# Antibody Fv variants against Clostridium Veg protein

Target, Veg protein from Clostridium: MEKNATIASIKKYLEGHIGEKVTLKANGGRKKIFVDSGVLEGVYPSIFVVRLETGAQRTVTYSYSDILTKTVQLYFGG

Starting Fv, numbered sequentially along each chain: VH: EVKLQESGPSLVKPSQTLSLTCSVTGDSITSHRWSWIRQFPGNRLEYMGFVRATGTVSYNPSLKSRISITRDTSKNQYYLDLNSVTTEDTAVYYCANTMYGYWGQGTTVTVSS VL: DIELTQSPATLSVTPGNSVSISCRASQSVSPFGLPEQLFWYQQKSHESPRLLIKYASILESGIPSRFSGSGSGTDFTLSINSVETEDLAVYFCQQGVSEPLTFGGGTKLEIK

Here is the predicted structure of the unmutated complex.
């Protein structure tokens, strides 16, 4: 119940940023930290999608729980 | 580099509509949210509203019935209309993206008979 | 609305000394798991605001390292170590989490 309200709040926050440039910091496991730039491409019921600027137009997908646990952190504005 | 420039009248009579334009160069206006912010005499800053990358808007409730923010993606411009102005709307008006620290120079608008 | 209360309203400092400016939010500016949506701006006379600190503690590129930010939740601090005469300005905090977005009332830093 509380977790669902929190996830809904995260989703609503991200919906307001669709199409914006974002810096993504992701914990890939023990000692692995990925930092990349991209665009918040979409926000969906269970996941959100970021398109990376690496030139390959690769997309990555995360759950809102990944935000909650700080497995991924998003920084808008650079 | 990203640059923002406000344009519009510096003097508006009470009850009229204040209309301002922000011209953006160096990036697409569909890549960010873009804001109008005003600064009153005495330094107080008020976030008036913004247009999102998707084209939807968010307005400060204190201005809700009087404010309109629109954009023209082909001109890379966005606009402020503030209806029914009074002398209390006298301020410096900025176009901005506060998360990137992008601000125009600001334009002083005086509302006076 | 999230109210941001800055203190003090005015500071007067001798160059070389350090100062701290407080910003207190009426509600948390950290949407669960997202970075603190708290920003610090400097505004010199007749200029547009200049971004100093992003997300409570991240120094904006090009800003001198004597500026720093700290805090979480509702209580935030801007620190200026070894104040210089060019730091004469009004300083504002700004929250980016809850609409309408809001600014603090400002803190005027005066140089003796």
């Amino acid at each position: 119940m509380e977790k669902n309200a929190t996830i809904a709040s995260i989703k609503k926050y991200l919906e307001g940023h669709i199409g914006e440039k974002v810096t993504l910091k992701a914990n890939g496991g023990r000692k692995k930290i990925f930092v990349d730039s991209g665009v918040l491409e979409g926000v969906y019921p269970s996941i959100f999608v970021v398109r990376l600027e690496t030139g390959a137009q690769r997309t990555v997908t995360y759950s809102y729980s990944d935000i909650l646990t700080k497995t991924v952190q998003l920084y808008f504005g650079g | 580099e990203v640059k923002l420039q406000e344009s519009g009248p510096s003097l508006v009579k009470p009850s009229q509509t204040l209309s301002l334009t922000c011209s953006v160069t160096g990036d697409s206006i569909t890549s960010h949210r873009w804001s109008w912010i005003r600064q009153f005499p005495g330094n107080r800053l008020e976030y008036m509203g913004f247009v999102r990358a998707t084209g939807t808007v968010s307005y400060n409730p204190s201005l809700k019935s009087r404010i309109s923010i629109t954009r023209d993606t082909s001109k890379n411009q966005y606009y402020l209309d503030l209806n029914s102005v009074t002398t209390e709307d006298t301020a410096v008006y900025y176009c901005a993206n506060t998360m990137y620290g992008y601000w125009g120079q600001g334009t002083t608008v005086t509302v006076s008979s | 609305d999230i109210e941001l209360t800055q203190s003090p309203a005015t500071l007067s400092v001798t160059p070389g000394n350090s100062v701290s400016i407080s910003c207190r939010a009426s509600q948390s500016v950290s949407p669960f798991g997202l970075p603190e949506q708290l920003f610090w701006y400097q505004q010199k006379s007749h200029e547009s605001p200049r971004l100093l600190i992003k997300y409570a503690s991240i120094l904006e590129s090009g800003i001198p390292s004597r500026f720093s930010g700290s805090g979480s939740g509702t209580d935030f601090t801007l620190s200026i170590n070894s104040v210089e005469t060019e730091d004469l300005a009004v300083y504002f905090c700004q929250q980016g989490v809850s609409e309408p977005l809001t600014f603090g009332g400002g803190t005027k830093l005066e140089i003796k």

All structures and binding effects here are computed estimates that experiments would have to confirm.

Variant 1. Heavy-chain M99I changed a CDR-H3 methionine that packed against target His17 and Phe76. The likely effect was that binding became neither stronger nor weaker. Ile99 kept Phe76 but lost His17, suggesting some tolerance for a shorter hydrophobic side chain. The starting design remained the parent.

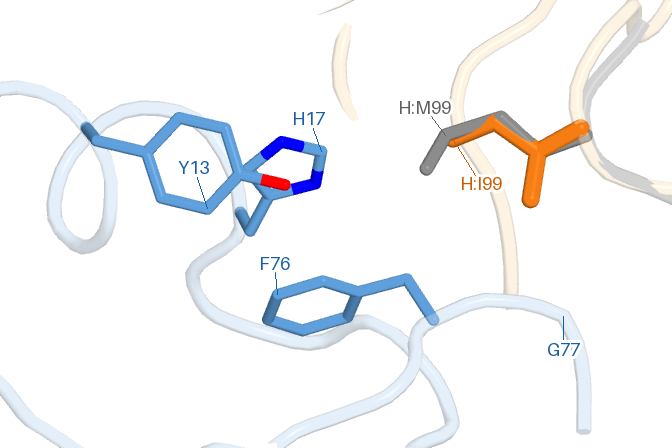
Heavy-chain M99I near target His17 and Phe76, with the old side chain gray, the new one orange and target residues blue. Dashes in these pictures mark polar contacts in a single prediction; the description keeps to bonds found in a majority of the models.

Variant 2. Light-chain K54T and Y55I were combined. Framework Lys54 grazed target Gly78, while Tyr55 in CDR-L2 packed on target Tyr75 and hydrogen-bonded to the Phe76 backbone. Here the pair kept predicted binding steady. Ile55 retained the packing without the hydrogen bond, and light-chain Ile58 lost Tyr75. Neither lost contact seemed essential, and the parent was kept.

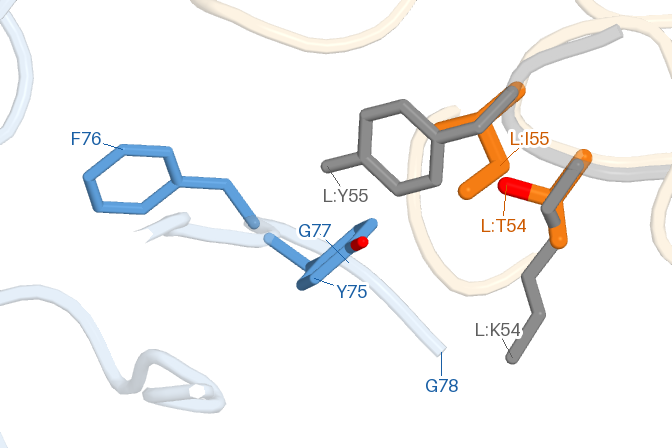
Light-chain K54T and Y55I beside target Tyr75, Phe76 and Gly78.

Variant 3. Heavy-chain R52W replaced a CDR-H2 arginine that rested against target Gly16. For predicted binding, the mutation was very harmful and was dropped. Trp52 packed on target Gly16 and His17, but heavy-chain Arg33 lost its hydrogen bond to Gly16 and its salt bridge to target Glu20. The bulky ring probably disturbed this polar network, a cost that new contacts elsewhere did not repay.

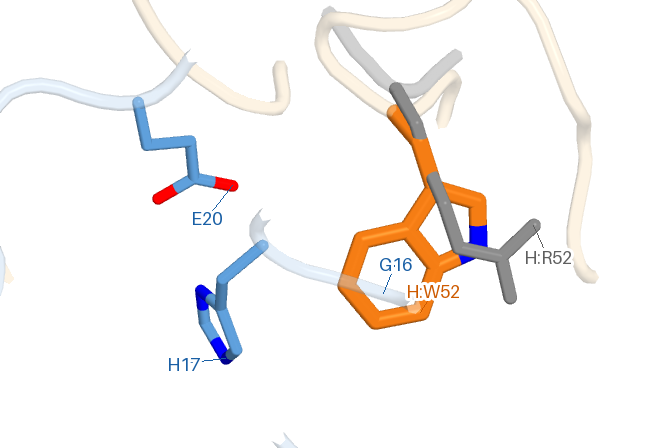
Heavy-chain R52W with target Gly16, His17 and Glu20.

Variant 4. Heavy-chain H32Q and Y100E were paired. His32 in CDR-H1 brushed target Glu20 and Lys21, and Tyr100 in CDR-H3 lay against target Gly77 and Gly78. The mutations left modelled binding essentially unchanged and were not kept. Gln32 stayed peripheral, while Glu100 packed on Gly77 and hydrogen-bonded to the Gly78 backbone, perhaps compensating for the missing ring.

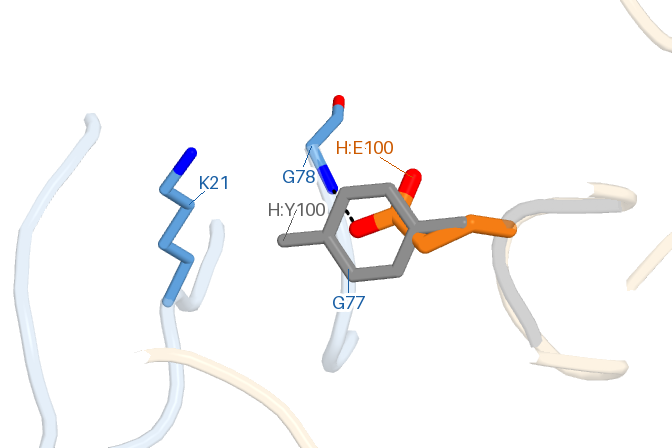
Heavy-chain Y100E near target Lys21, Gly77 and Gly78.

Variant 5. Heavy-chain H32N and T54S shortened the same histidine and a CDR-H2 threonine that packed on target Ile18. Binding was expected to be about as strong as before. Asn32 only skimmed target Glu20, and Ser54, lacking threonine's methyl group, hardly reached Ile18. Both original contacts appeared to contribute little, and the parent stayed.

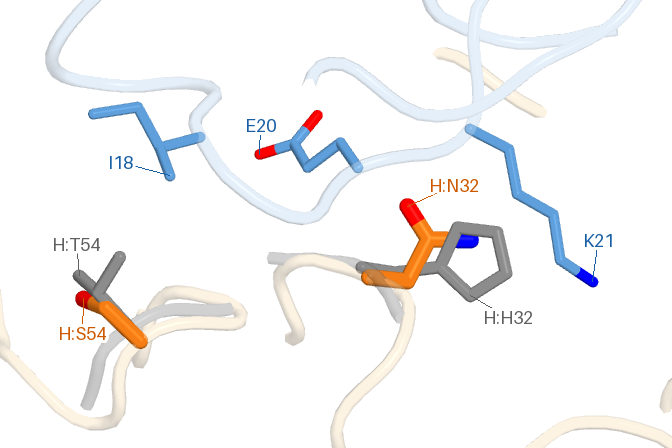
Heavy-chain H32N and T54S with target Ile18, Glu20 and Lys21.

Variant 6. Light-chain G33T and Y55F altered a CDR-L1 glycine in faint contact with target Ile67, Leu68 and Lys70, and the tyrosine bonded to the target Phe76 backbone. Here computed binding held level, so neither was adopted. Thr33 hydrogen-bonded to the Ile67 and Leu68 backbones and packed on Leu68 and Lys70. Phe55 lost the hydrogen bond but packed on target Tyr75 and Gly77. Heavy-chain Met99 lost target His17 and Phe76, so gains and losses may have cancelled.

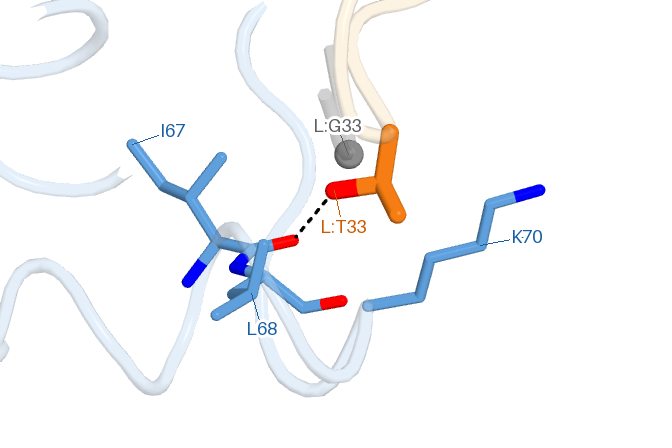
Light-chain G33T beside target Ile67, Leu68 and Lys70.

Variant 7. Light-chain P31L and F32G changed neighbouring CDR-L1 residues. Pro31 had no lasting target contact, and Phe32 packed on target Thr6. For predicted binding, the pair was beneficial. Leu31 packed against Tyr13 on a target helix, while Gly32 only grazed target Thr6, Ile10 and Leu68. Leucine suits an aromatic face, and glycine may have let the loop settle, though their contributions were not separated. This variant became the parent.

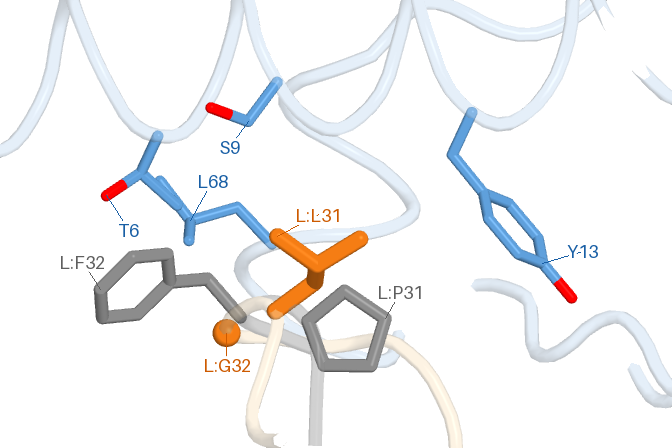
Light-chain P31L and F32G with target Thr6, Ser9, Tyr13 and Leu68.

Variant 8. Heavy-chain R33V replaced the CDR-H1 arginine that hydrogen-bonded to target His17 and the Gly16 backbone, packed on His17 and formed a salt bridge with Glu20. The mutation weakened predicted binding and was discarded. Val33 merely packed on Glu20. A short, nonpolar side chain can supply neither the charge nor the hydrogen bonds, which probably explains the loss.

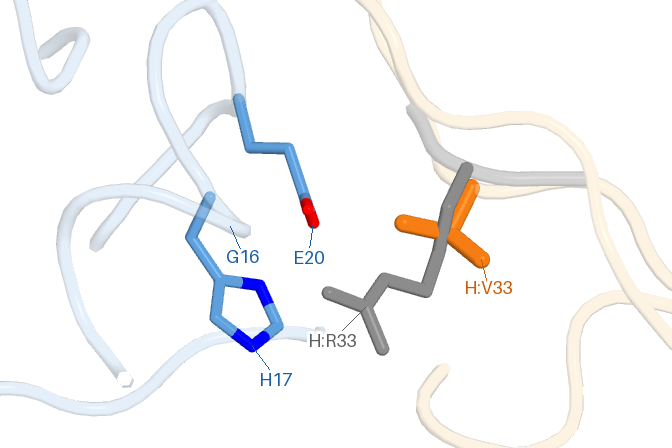
Heavy-chain R33V facing target Gly16, His17 and Glu20.

Variant 9. Heavy-chain H32Y and T54I enlarged the residues that brushed target Glu20 and Lys21 and packed on target Ile18, respectively. The likely effect was little change in binding. Tyr32 remained marginal and Ile54 touched the same residue as threonine, so the added bulk apparently found no new surface. The parent was retained.

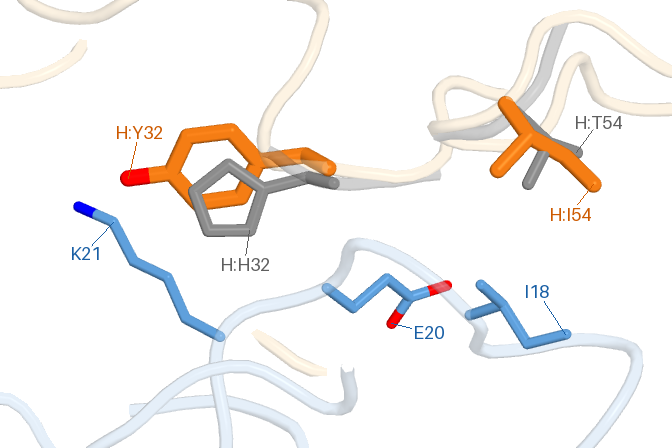
Heavy-chain H32Y and T54I near target Ile18, Glu20 and Lys21.

Variant 10. Heavy-chain T54I and M99F changed the threonine against target Ile18 and the methionine against target His17 and Phe76. Here predicted binding stayed about the same, and the pair was set aside. Ile54 kept Ile18, and Phe99 packed on His17 alone. Heavy-chain Tyr100 picked up Phe76, possibly offsetting that loss.

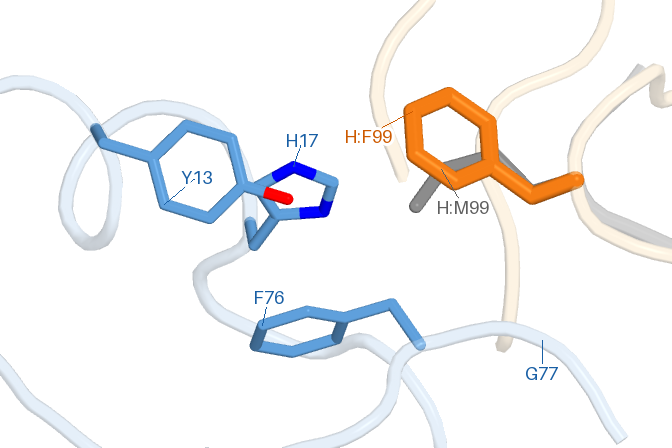
Heavy-chain M99F with target Tyr13, His17 and Phe76.

Variant 11. Light-chain G33S and G96A replaced two glycines, the first near target Ile67, Leu68 and Lys70, the second in CDR-L3 and just touching target Tyr13. For modelled binding, the combination was harmful and was dropped. Ser33 hydrogen-bonded to the Ile67 backbone and packed on Lys70, while Ala96 still only grazed Tyr13. These contacts did not explain the decline, and neither mutation could be blamed alone.

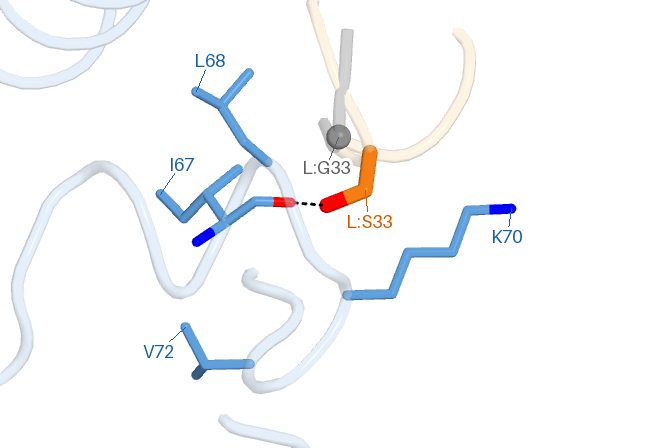
Light-chain G33S near target Ile67, Leu68 and Lys70.

Variant 12. Heavy-chain M99F and light-chain G96S changed the methionine against target His17 and Phe76 and the glycine beside target Tyr13. The pair strengthened predicted binding and was carried into the parent. Phe99 now packed on both His17 and Phe76, and Ser96 stayed in slight contact with Tyr13. An aromatic ring may suit those two target rings, but M99F had brought no gain alongside T54I, so it could not take sole credit.

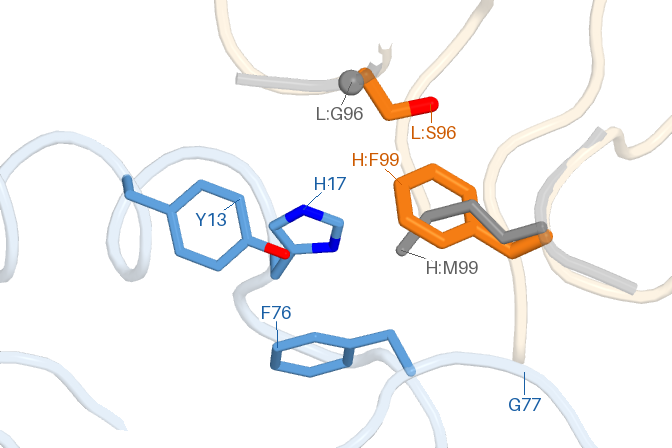
Heavy-chain M99F and light-chain G96S with target Tyr13, His17 and Phe76.

Variant 13. Heavy-chain T54I was tried alone, replacing the threonine against target Ile18. Binding was expected to be neither stronger nor weaker. Ile54 held that contact, and light-chain Leu31 gained one with target Ile10. Extra hydrophobicity at position 54 seemed to offer little, so the parent kept threonine.

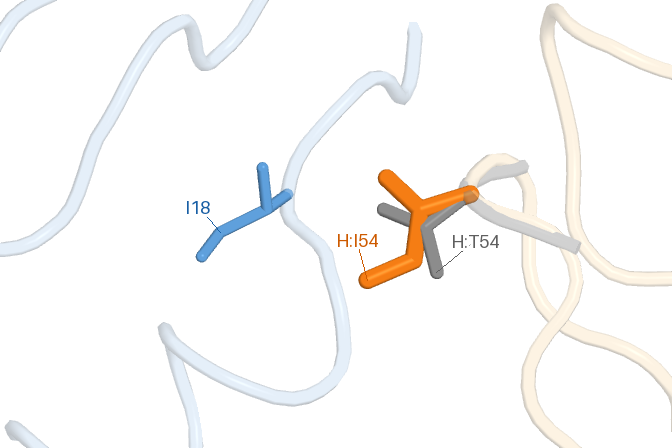
Heavy-chain T54I beside target Ile18.

Variant 14. Light-chain Q37A trimmed a CDR-L1 glutamine that hydrogen-bonded to and packed on target Tyr13. Here the mutation raised predicted binding, giving a new parent. Ala37 scarcely reached Tyr13, but light-chain Pro35 gained packing on target Leu74. The smaller side chain may have let the loop seat better, or avoided the cost of burying a polar amide.

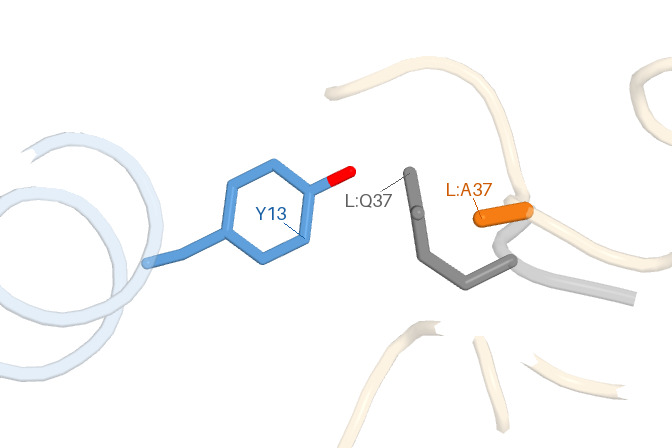
Light-chain Q37A next to target Tyr13.

Variant 15. Heavy-chain T54I replaced the threonine against target Ile18 in this parent too. For predicted binding, it was inconsequential and was not kept. Ile54 simply took over the Ile18 contact, again suggesting an undemanding position.

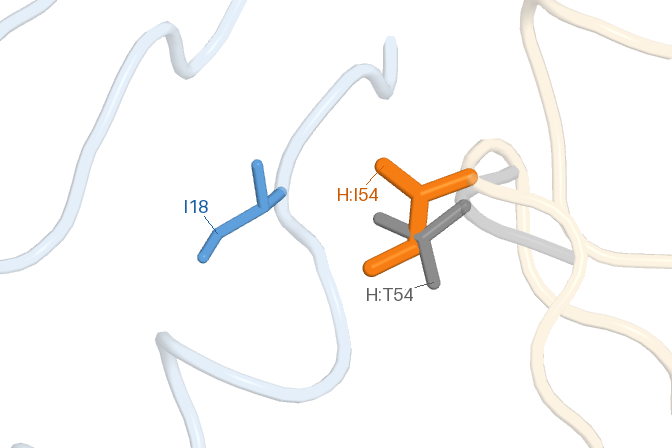
Heavy-chain T54I against target Ile18.

The best design was variant 14, carrying heavy-chain M99F and light-chain P31L, F32G, Q37A and G96S. It was predicted to bind far better than the starting Fv, with a confidently modelled interface.

Final Fv: VH: EVKLQESGPSLVKPSQTLSLTCSVTGDSITSHRWSWIRQFPGNRLEYMGFVRATGTVSYNPSLKSRISITRDTSKNQYYLDLNSVTTEDTAVYYCANTFYGYWGQGTTVTVSS VL: DIELTQSPATLSVTPGNSVSISCRASQSVSLGGLPEALFWYQQKSHESPRLLIKYASILESGIPSRFSGSGSGTDFTLSINSVETEDLAVYFCQQSVSEPLTFGGGTKLEIK

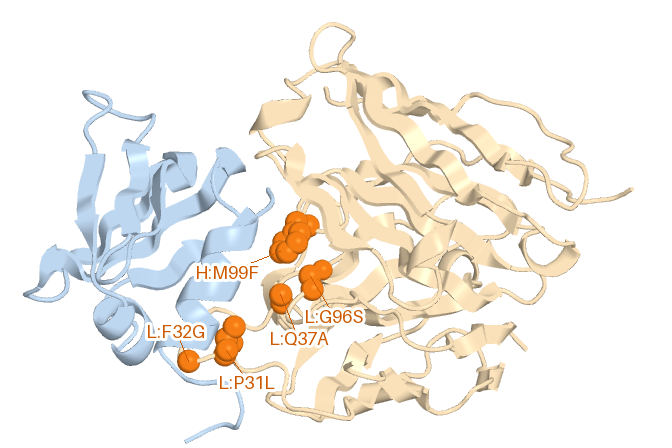
The final complex, with the target pale blue, the binder pale orange and side chains that differ from the start as orange spheres.

The predictions favored a polar anchor flanked by hydrophobic packing. Heavy-chain Arg33 supplied a long, positive side chain for target Gly16, His17 and Glu20, while heavy-chain Asp27 paired with target Lys21. Heavy-chain Phe99 met target His17 and Phe76. Light-chain Leu31 and Leu34 covered the helical surface around target Tyr13, with small residues at light-chain 32 and 37. Light-chain Pro35, Tyr55 and Ile58 packed around target Tyr75.

The models argued against valine at heavy-chain 33, tryptophan at heavy-chain 52, and light-chain G33S together with G96A. Heavy-chain 32 and 54 tolerated several side chains without gain. Hydrogen bonds alone were a poor guide, since adding them around target Ile67 brought no net benefit and giving one up at target Tyr13 accompanied stronger predicted binding.